A methionine on a helix of Pseudoalteromonas luteoviolacea pectate lyase was the landmark of this site, forming a greasy patch with nearby leucines. Beside it lay strands and loops bearing tyrosines, histidines and charged residues. The binder was an antibody Fv that started with VH over the helix and VL over the aromatic region.

Target: MKTLFSIVALFAAFSSQASGTWIQNTKVTDVRWYDHNGGHGYITTENNSNPECPNAKTGTHRYFSNTGNNTQSIISLGLSAMLSDKTVNILVEGCHDSLHSKVKGIVINR

Starting Fv: VH: DVQLQESGPGLVKPSQSLSLTCTVTGYSVTGRFFPNWIRQFPGNKLEWMGYISVNGRTYYNPSLKSRISITRDTSKNQFFLQLNSVTTEDTATYYCAIRVLSRVYWGQGTLVTVSA VL: DIVLTQSPTIMSVSPGEKVTLTCSASSSIFSDALYWYQQKPGSSPKVWIYSASYLESGVPARFSGSGSGTSYSLTISSMEAEDAASYFCLQDEEPPYTFGGGTKLELK

Folding the sequences together gives this model.
């Protein structure tokens, strides 16, 4: 537990430290990308927590969009975790369309 | 450009196993597509049977319980369906399909009849 | 399991009339997971609309899709003879992936 939180704390420090929620120690089950609406995708996990969208019924999908250059890193880390069958911690902050917690970071666990 | 073709026996006896092969051409992405099997019963009802993920994990429709097995050979762009202990209720047209990101490509389908 | 319900099972429509086909989900799904398929006799199902409202390449502009949550529709602004087919909705939000029972659209 403490080892996992040290990586989590680093991401929180860079993101203004009061924002976001970590979804911990879960496997990635799918990575999706859609070209419409300027490009966006989802990291899907076994964990169904949806902490940034408290009114949503479904919670396994985490939204990311083609904002800046972060999409390649999110896709690469999600796919790497799937292919290596390793768990991840996902930092989520904000809610997309009242449905999906938005991805701010992803860390592959050892 | 992407084409899928199902192959296998069109007639299977009850209690035997149904085995199908899907061959993919026009797209060569080793371990980067999600093979699916779908069947369509007489009367047109469609049933998703399952898929195999990029890491080899399988996800099956619970309605098929442990009777189903989906495997793949990514070096040959082929994937396979095995359905054990078939009955006449398994008579259907069987389709293979692949998902590449958000796009789905279907085969032409092959009719498999289960009868004595 | 997410159950998709399509009604009616058969719909007869005159040329030039507006057609609306519906698909209801037993629980809320996100629109990127909702597909419409067209199938003609002797052919495999073809993706017609993806992400609830986006037309697949080659689909005539008289088709449109809309909806969110538990309620989705496919609309044809003016029925043509070539539009006679069976239409299925599909959700791929979570396994098991499920199809609606279909609506057979016939020319009157």
């Amino acid at each position: 537990m403490k080892t996992l939180f040290s990586i989590v704390a680093l991401f929180a420090a860079f993101s203004s430290q009061a924002s976001g929620t970590w979804i911990q120690n879960t496997k990635v089950t799918d990575v999706r990308w859609y070209d419409h609406n300027g490009g966006h995708g989802y990291i899907t996990t076994e964990n169904n927590s949806n902490p940034e969208c408290p009114n949503a019924k479904t919670g396994t999908h985490r939204y990311f969009s083609n904002t800046g250059n972060n999409t390649q890193s999110i896709i690469s880390l999600g796919l790497s975790a799937m292919l290596s069958d390793k768990t991840v911690n996902i930092l989520v902050e904000g809610c997309h369309d009242s449905l999906h917690s938005k991805v701010k970071g992803i860390v592959i666990n050892r | 450009d992407v084409q899928l073709q199902e192959s296998g026996p069109g007639l299977v006896k009850p209690s035997q196993s149904l085995s199908l092969t899907c061959t993919v051409t026009g797209y060569s992405v080793t371990g980067r597509f999600f093979p699916n099997w779908i069947r369509q019963f007489p009367g047109n009802k469609l049933e998703w049977m399952g898929y195999i993920s990029v890491n080899g994990r399988t996800y099956y429709n619970p309605s098929l319980k442990s009777r189903i097995s989906i495997t793949r050979d990514t070096s040959k762009n082929q994937f396979f369906l095995q359905l054990n202990s078939v009955t006449t209720e398994d008579t259907a047209t069987y389709y293979c399909a692949i998902r590449v990101l958000s796009r789905v490509y279907w085969g032409q389908g092959t009719l498999v009849t289960v009868s004595a | 399991d997410i159950v998709l319900t399509q009604s009616p099972t058969i719909m007869s429509v005159s040329p030039g009339e507006k057609v609306t086909l519906t698909c209801s989900a037993s629980s809320s799904i996100f629109s990127d997971a909702l597909y419409w398929y067209q199938q003609k006799p002797g052919s495999s199902p073809k993706v017609w609309i993806y992400s609830a409202s986006y037309l697949e390449s080659g689909v005539p502009a008289r088709f449109s899709g809309s909806g969110s949550g538990t309620s989705y529709s496919l609309t044809i602004s003016s029925m043509e003879a070539e539009d006679a087919a069976s239409y299925f909705c599909l959700q791929d939000e979570e396994p098991p992936y499920t199809f609606g029972g279909g609506t057979k659209l016939e020319l009157k």

Nothing was measured in a lab: the structures were predicted, and each outcome was called from the computed interface. Numbering runs sequentially along each chain, not by an antibody scheme. Each round's substitutions were made on the incumbent, the best design up to that point.

## Round 1: VL S51R

The VL S51R variant showed far poorer predicted binding. In CDR-L2, the serine had rested against target H36 and hydrogen-bonded to it. With arginine, the Fv could not be placed reliably, so there were no new contacts to read. A long cationic side chain probably did not fit so close to the histidine. The starting design stayed.

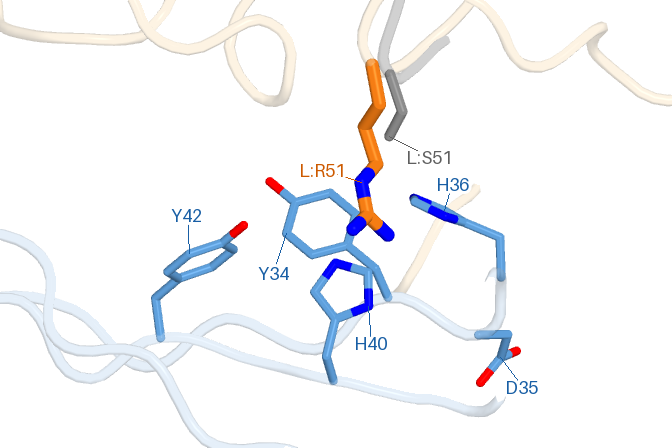
VL S51R laid onto the earlier pose near target Y34, H36 and H40, with the old side chain gray, the new one orange and target residues blue. Each close-up shows one of several predicted models, with close polar atoms joined by dashes; the discussion ignores those that don't recur across predictions.

## Round 2: VL D32N and Y35T

VL D32N with VL Y35T was flagged for a predicted affinity loss and dropped. The CDR-L1 aspartate had lain against target Y34 and Y42 while hydrogen-bonding to H36, H40 and Y42. Asparagine kept the other partners but let go of Y42, perhaps because a neutral amide is a weaker acceptor than a carboxylate. Threonine lost a glancing contact with target Y34. Elsewhere, contacts to target R32 appeared and VL F30 left target H61. Either substitution could have contributed.

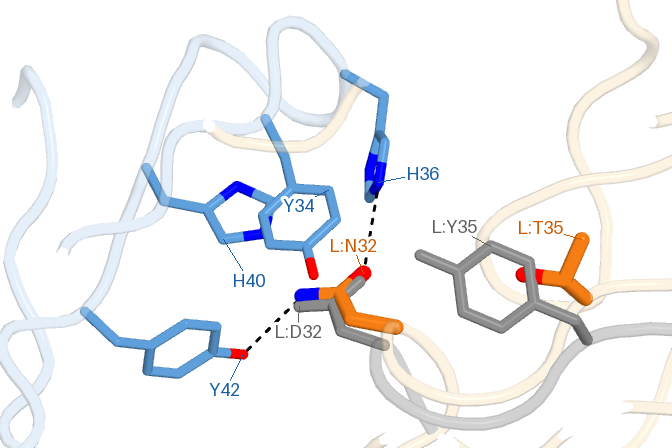
VL D32N and Y35T with target Y34, H36, H40 and Y42.

## Round 3: VH V54I

After VH V54I, the predicted affinity was higher. This CDR-H2 position sat against target M82 and L83 both before and after. Isoleucine keeps valine's branched shape and adds a carbon, so it plausibly filled the space over the hydrophobic helix more snugly. The variant became the incumbent.

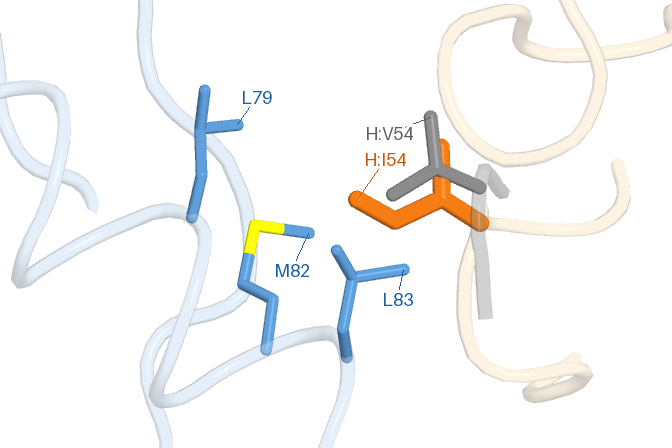
VH V54I with target L79, M82 and L83.

## Round 4: VH R99Y, VL E94F

Had VH R99Y and VL E94F gone ahead, the incumbent would have been much the better binder by prediction, so both were discarded. The CDR-H3 arginine had formed a salt bridge with target D30, whereas the CDR-L3 glutamate had no stable partner. The variant gave no trustworthy pose. Removing the salt bridge is the likelier cause, though neither change was tested alone.

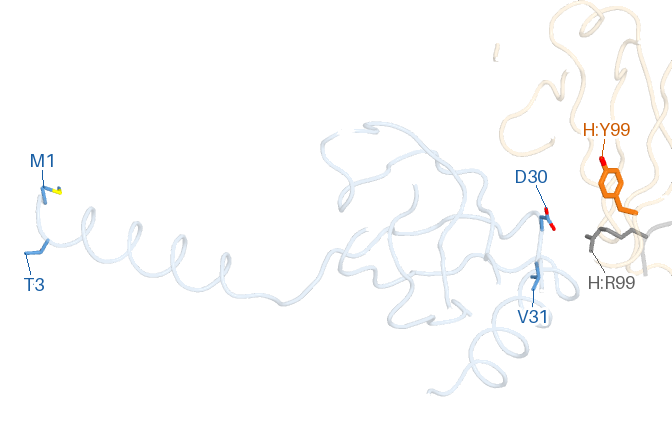
VH R99Y with target D30 and V31.

## Round 5: VH I54V, VL D32S

VH I54V with VL D32S left predicted affinity severely compromised, and the incumbent stood. No dependable complex emerged. Valine undid the gain beside target M82 and L83, but only restored the starting residue. That points to the serine, which is uncharged and probably too short to bridge target H36, H40 and Y42 as aspartate had.

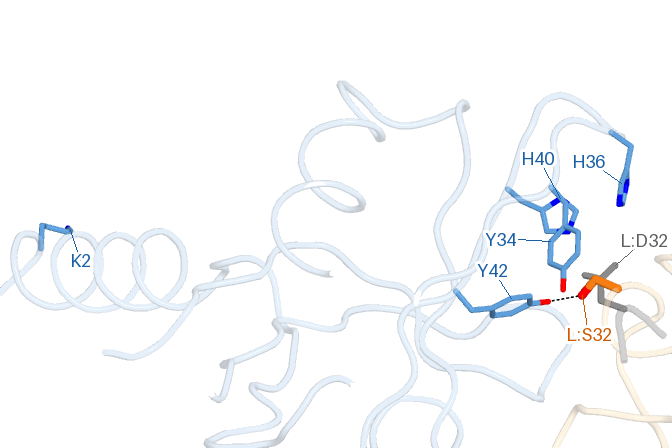
VL D32S with target Y34, H36, H40 and Y42.

## Round 6: VL Y50Q, E94V and Y97N

For VL Y50Q, E94V and Y97N, the predicted outcome was a loss of affinity. Framework residue VL Y50 had grazed target H36, and glutamine grazed target Y34 instead. In CDR-L3, asparagine gave up a faint contact with target R32, while position 94 remained unengaged. VL Y54 also lost its hydrogen bond to target H36, although VL D32 and Y35 gained contacts. The replaced tyrosines may have braced the binding loops. None of the changes was kept.

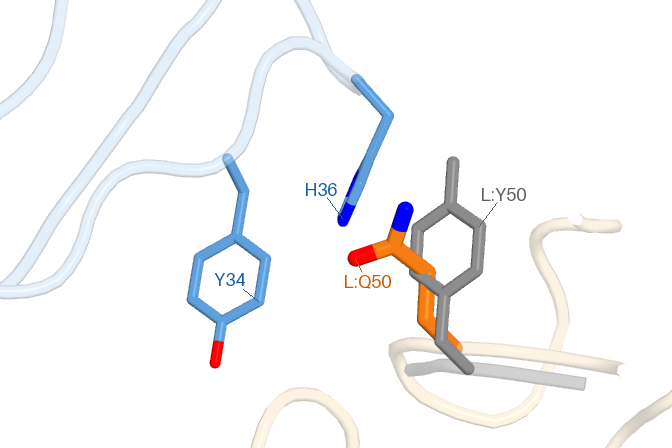
VL Y50Q with target Y34 and H36.

## Round 7: VH N55F, VL L90T

The variant with VH N55F and VL L90T showed much poorer modelled binding and was set aside. The CDR-H2 asparagine had hydrogen-bonded to the backbone of target M82. Phenylalanine instead leaned on target M82 and D85, and the pose moved. A bulky nonpolar ring probably suited this polar spot badly, but VL L90T, off the interface throughout, might also have disturbed the Fv internally.

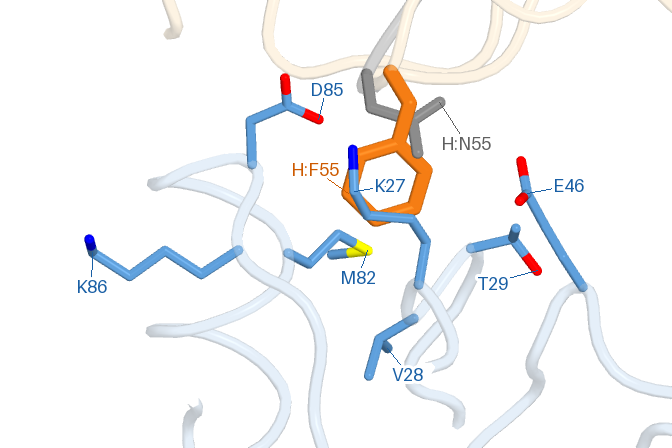
VH N55F near target M82 and D85, with the old binder laid onto the new pose.

## Round 8: VL D32L

VL D32L was flagged for a large predicted affinity loss, leaving the incumbent in place. The Fv found no convincing orientation. Leucine resembles aspartate in shape but its side chain cannot hydrogen-bond to target H36, H40 or Y42. As a lone substitution, it gave direct support to the idea that this position needed polar chemistry.

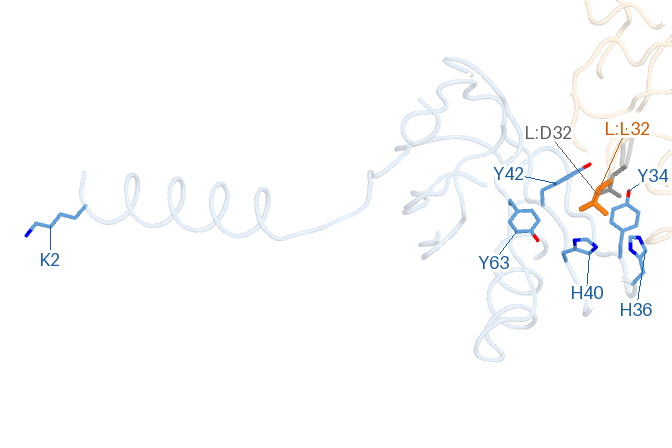
VL D32L with target Y34, H36, H40 and Y42.

## Round 9: VH F33I, VL E93Y

After VH F33I and VL E93Y, the computed affinity was higher, and both were carried forward. The CDR-L3 tyrosine retained glutamate's backbone hydrogen bond to target H61, then added packing against that histidine and a hydrogen bond to target H100. The pose shifted, with VL F30 reaching target R32 and VL S51 no longer resting on target H36. VH position 33 had no lasting contact in either form, so the tyrosine is the more plausible, though unproven, contributor.

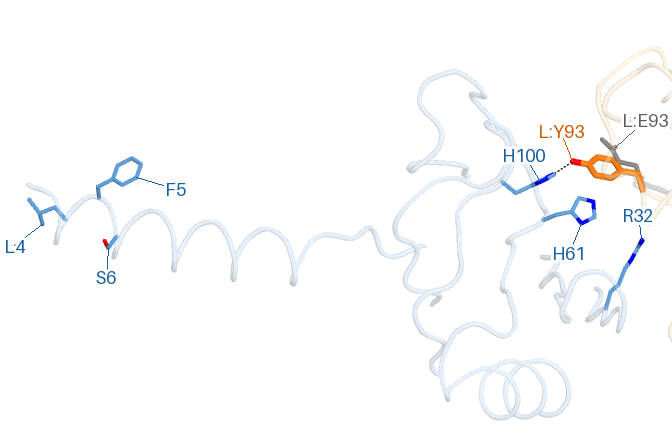
VL E93Y with target R32, H61 and H100.

## Round 10: VH R32F, VL F30S and A33F

With VH R32F, VL F30S and VL A33F in place, the incumbent was predicted to be outperformed, and the variant replaced it. In CDR-H1, arginine had only brushed target L79, whereas phenylalanine settled onto it, a natural match for leucine.

In CDR-L1, the aromatic ring effectively moved. VL F30 had covered target R32, Y42, H61 and H100. The new VL F33 took over all but H100, from a position where alanine had scarcely reached target R32, and VL S30 hydrogen-bonded to target Y42. VL D32 gained a backbone hydrogen bond to target Y34, while VL D92 lost one to target R32. The credit belongs to the set.

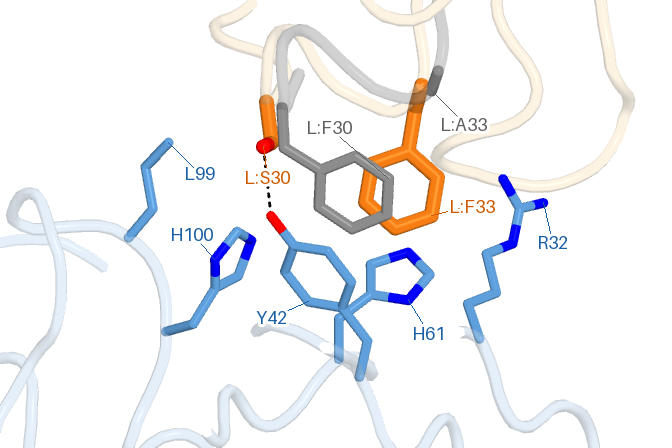
VL F30S and A33F with target R32, Y42, H61 and H100.

## Round 11: VH V29I, VL P95L

VH V29I with VL P95L left predicted affinity essentially unaltered. Neither the CDR-H1 nor the CDR-L3 position engaged the target steadily, before or after, and the incumbent stayed.

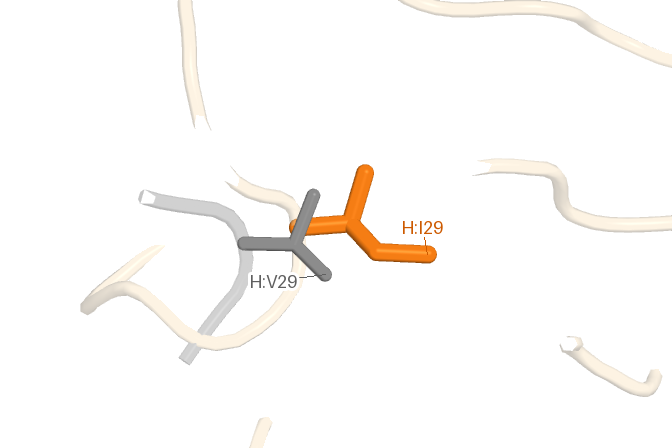
VH V29I, with no target residue close enough to draw.

## Round 12: VH V29I

For VH V29I alone, the predicted outcome was no real change in affinity. The residue again stayed clear of the target. VH F32 picked up target V31 and VH R57 formed a salt bridge with target E46, without evident benefit. The substitution was not kept.

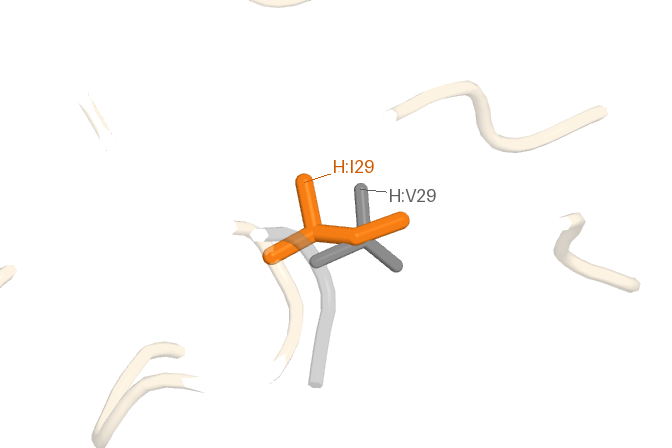
VH V29I, with no target residue in drawing range.

## Round 13: VH P35L and V100D, VL S30Y

The variant with VH P35L, VH V100D and VL S30Y showed roughly unchanged predicted binding. Tyrosine traded serine's hydrogen bond to target Y42 for packing across target Y42, D97, L99 and H100, plus hydrogen bonds to H96 and D97. Neither substituted VH residue made steady contact, but VH F32 and F34 lost their grip on the helix as VH I33 moved in. Gains and losses may have cancelled, and the incumbent remained.

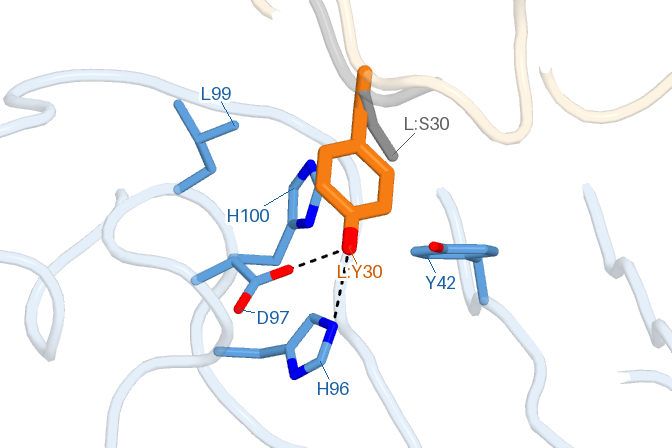
VL S30Y with target Y42, H96, D97, L99 and H100.

## Round 14: VH V100D and R103K, VL P95L

VH V100D, VH R103K and VL P95L were flagged as about neutral for predicted affinity and left behind. None of these CDR3 positions held the target in either form. Nearby, VH L101 gained contacts with target V31 and the W33 backbone, while VH F34 left target D30, with no clear net effect.

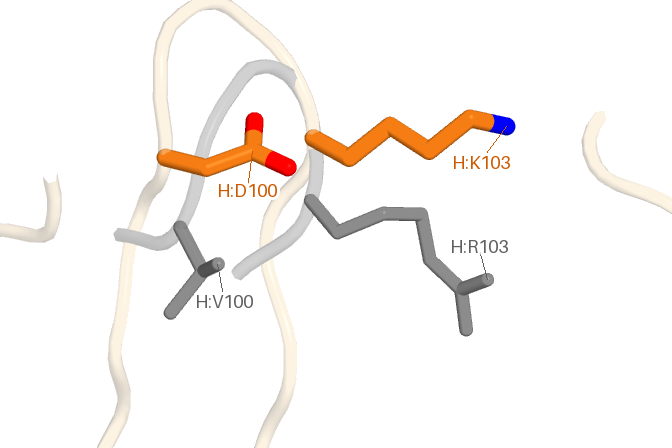
VH V100D and R103K, with no target residue near enough to show.

## Round 15: VH S53A

After VH S53A, the expected affinity was about the same. The CDR-H2 serine had only skimmed target M82, and alanine made no consistent contact, suggesting that the hydroxyl contributed little. The incumbent kept its serine.

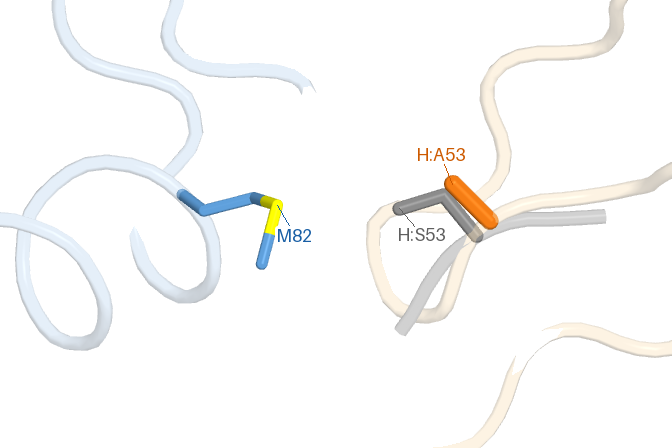
VH S53A with target M82.

## Round 16: VH R103K and V104T

Had VH R103K and V104T gone ahead, the incumbent would have been roughly matched in predicted binding, so neither was adopted. Both CDR-H3 positions stayed off the interface. Target H100 swapped its hydrogen bond from VL Y93 to VL S30, apparently an even trade.

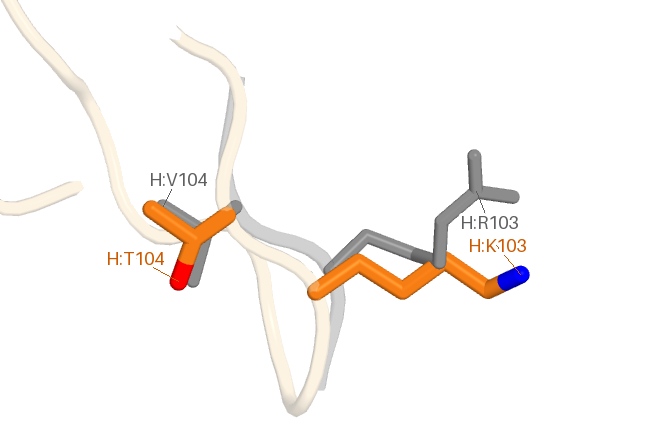
VH R103K and V104T, with no target residue close enough to draw.

## What the predictions favored

The best design came from round 10 and was predicted to bind far better than the start. It carried VH R32F, F33I and V54I, with VL F30S, A33F and E93Y.

Final Fv: VH: DVQLQESGPGLVKPSQSLSLTCTVTGYSVTGFIFPNWIRQFPGNKLEWMGYISINGRTYYNPSLKSRISITRDTSKNQFFLQLNSVTTEDTATYYCAIRVLSRVYWGQGTLVTVSA VL: DIVLTQSPTIMSVSPGEKVTLTCSASSSISSDFLYWYQQKPGSSPKVWIYSASYLESGVPARFSGSGSGTSYSLTISSMEAEDAASYFCLQDYEPPYTFGGGTKLELK

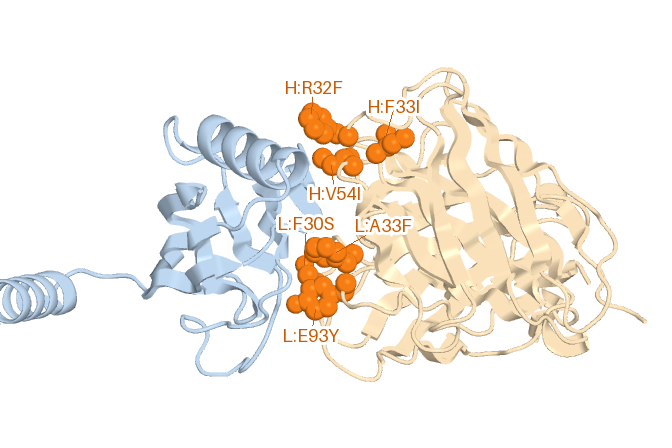
The whole final complex, with the target pale blue, the binder pale orange and side chains that differ from the start as orange spheres.

Over the target's helix, the predictions favored hydrophobic side chains: VH F32, F34 and I54 covered target L79, M82 and L83. Around that patch they favored polar partners, with VH N55 bonding to the target M82 backbone and salt bridges joining VH R57, VH R99 and VL D92 to target D85, D30 and R32, respectively.

On the aromatic side, they favored aspartate at VL 32 among target Y34, H36, H40 and Y42, supported by rings at VL 33 and 93 around target H61 and at VL 54 against target H36. With VL F33 present, VL 30 accepted serine or, alongside other changes, tyrosine.

The clearest things to avoid, by prediction, were replacing VL D32 and putting arginine at VL 51. Combined substitutions also argued, less cleanly, against aromatics at VH 55 or 99 and against removing VL Y50 and Y97. Changes confined to positions with little or no target contact brought no predicted gain.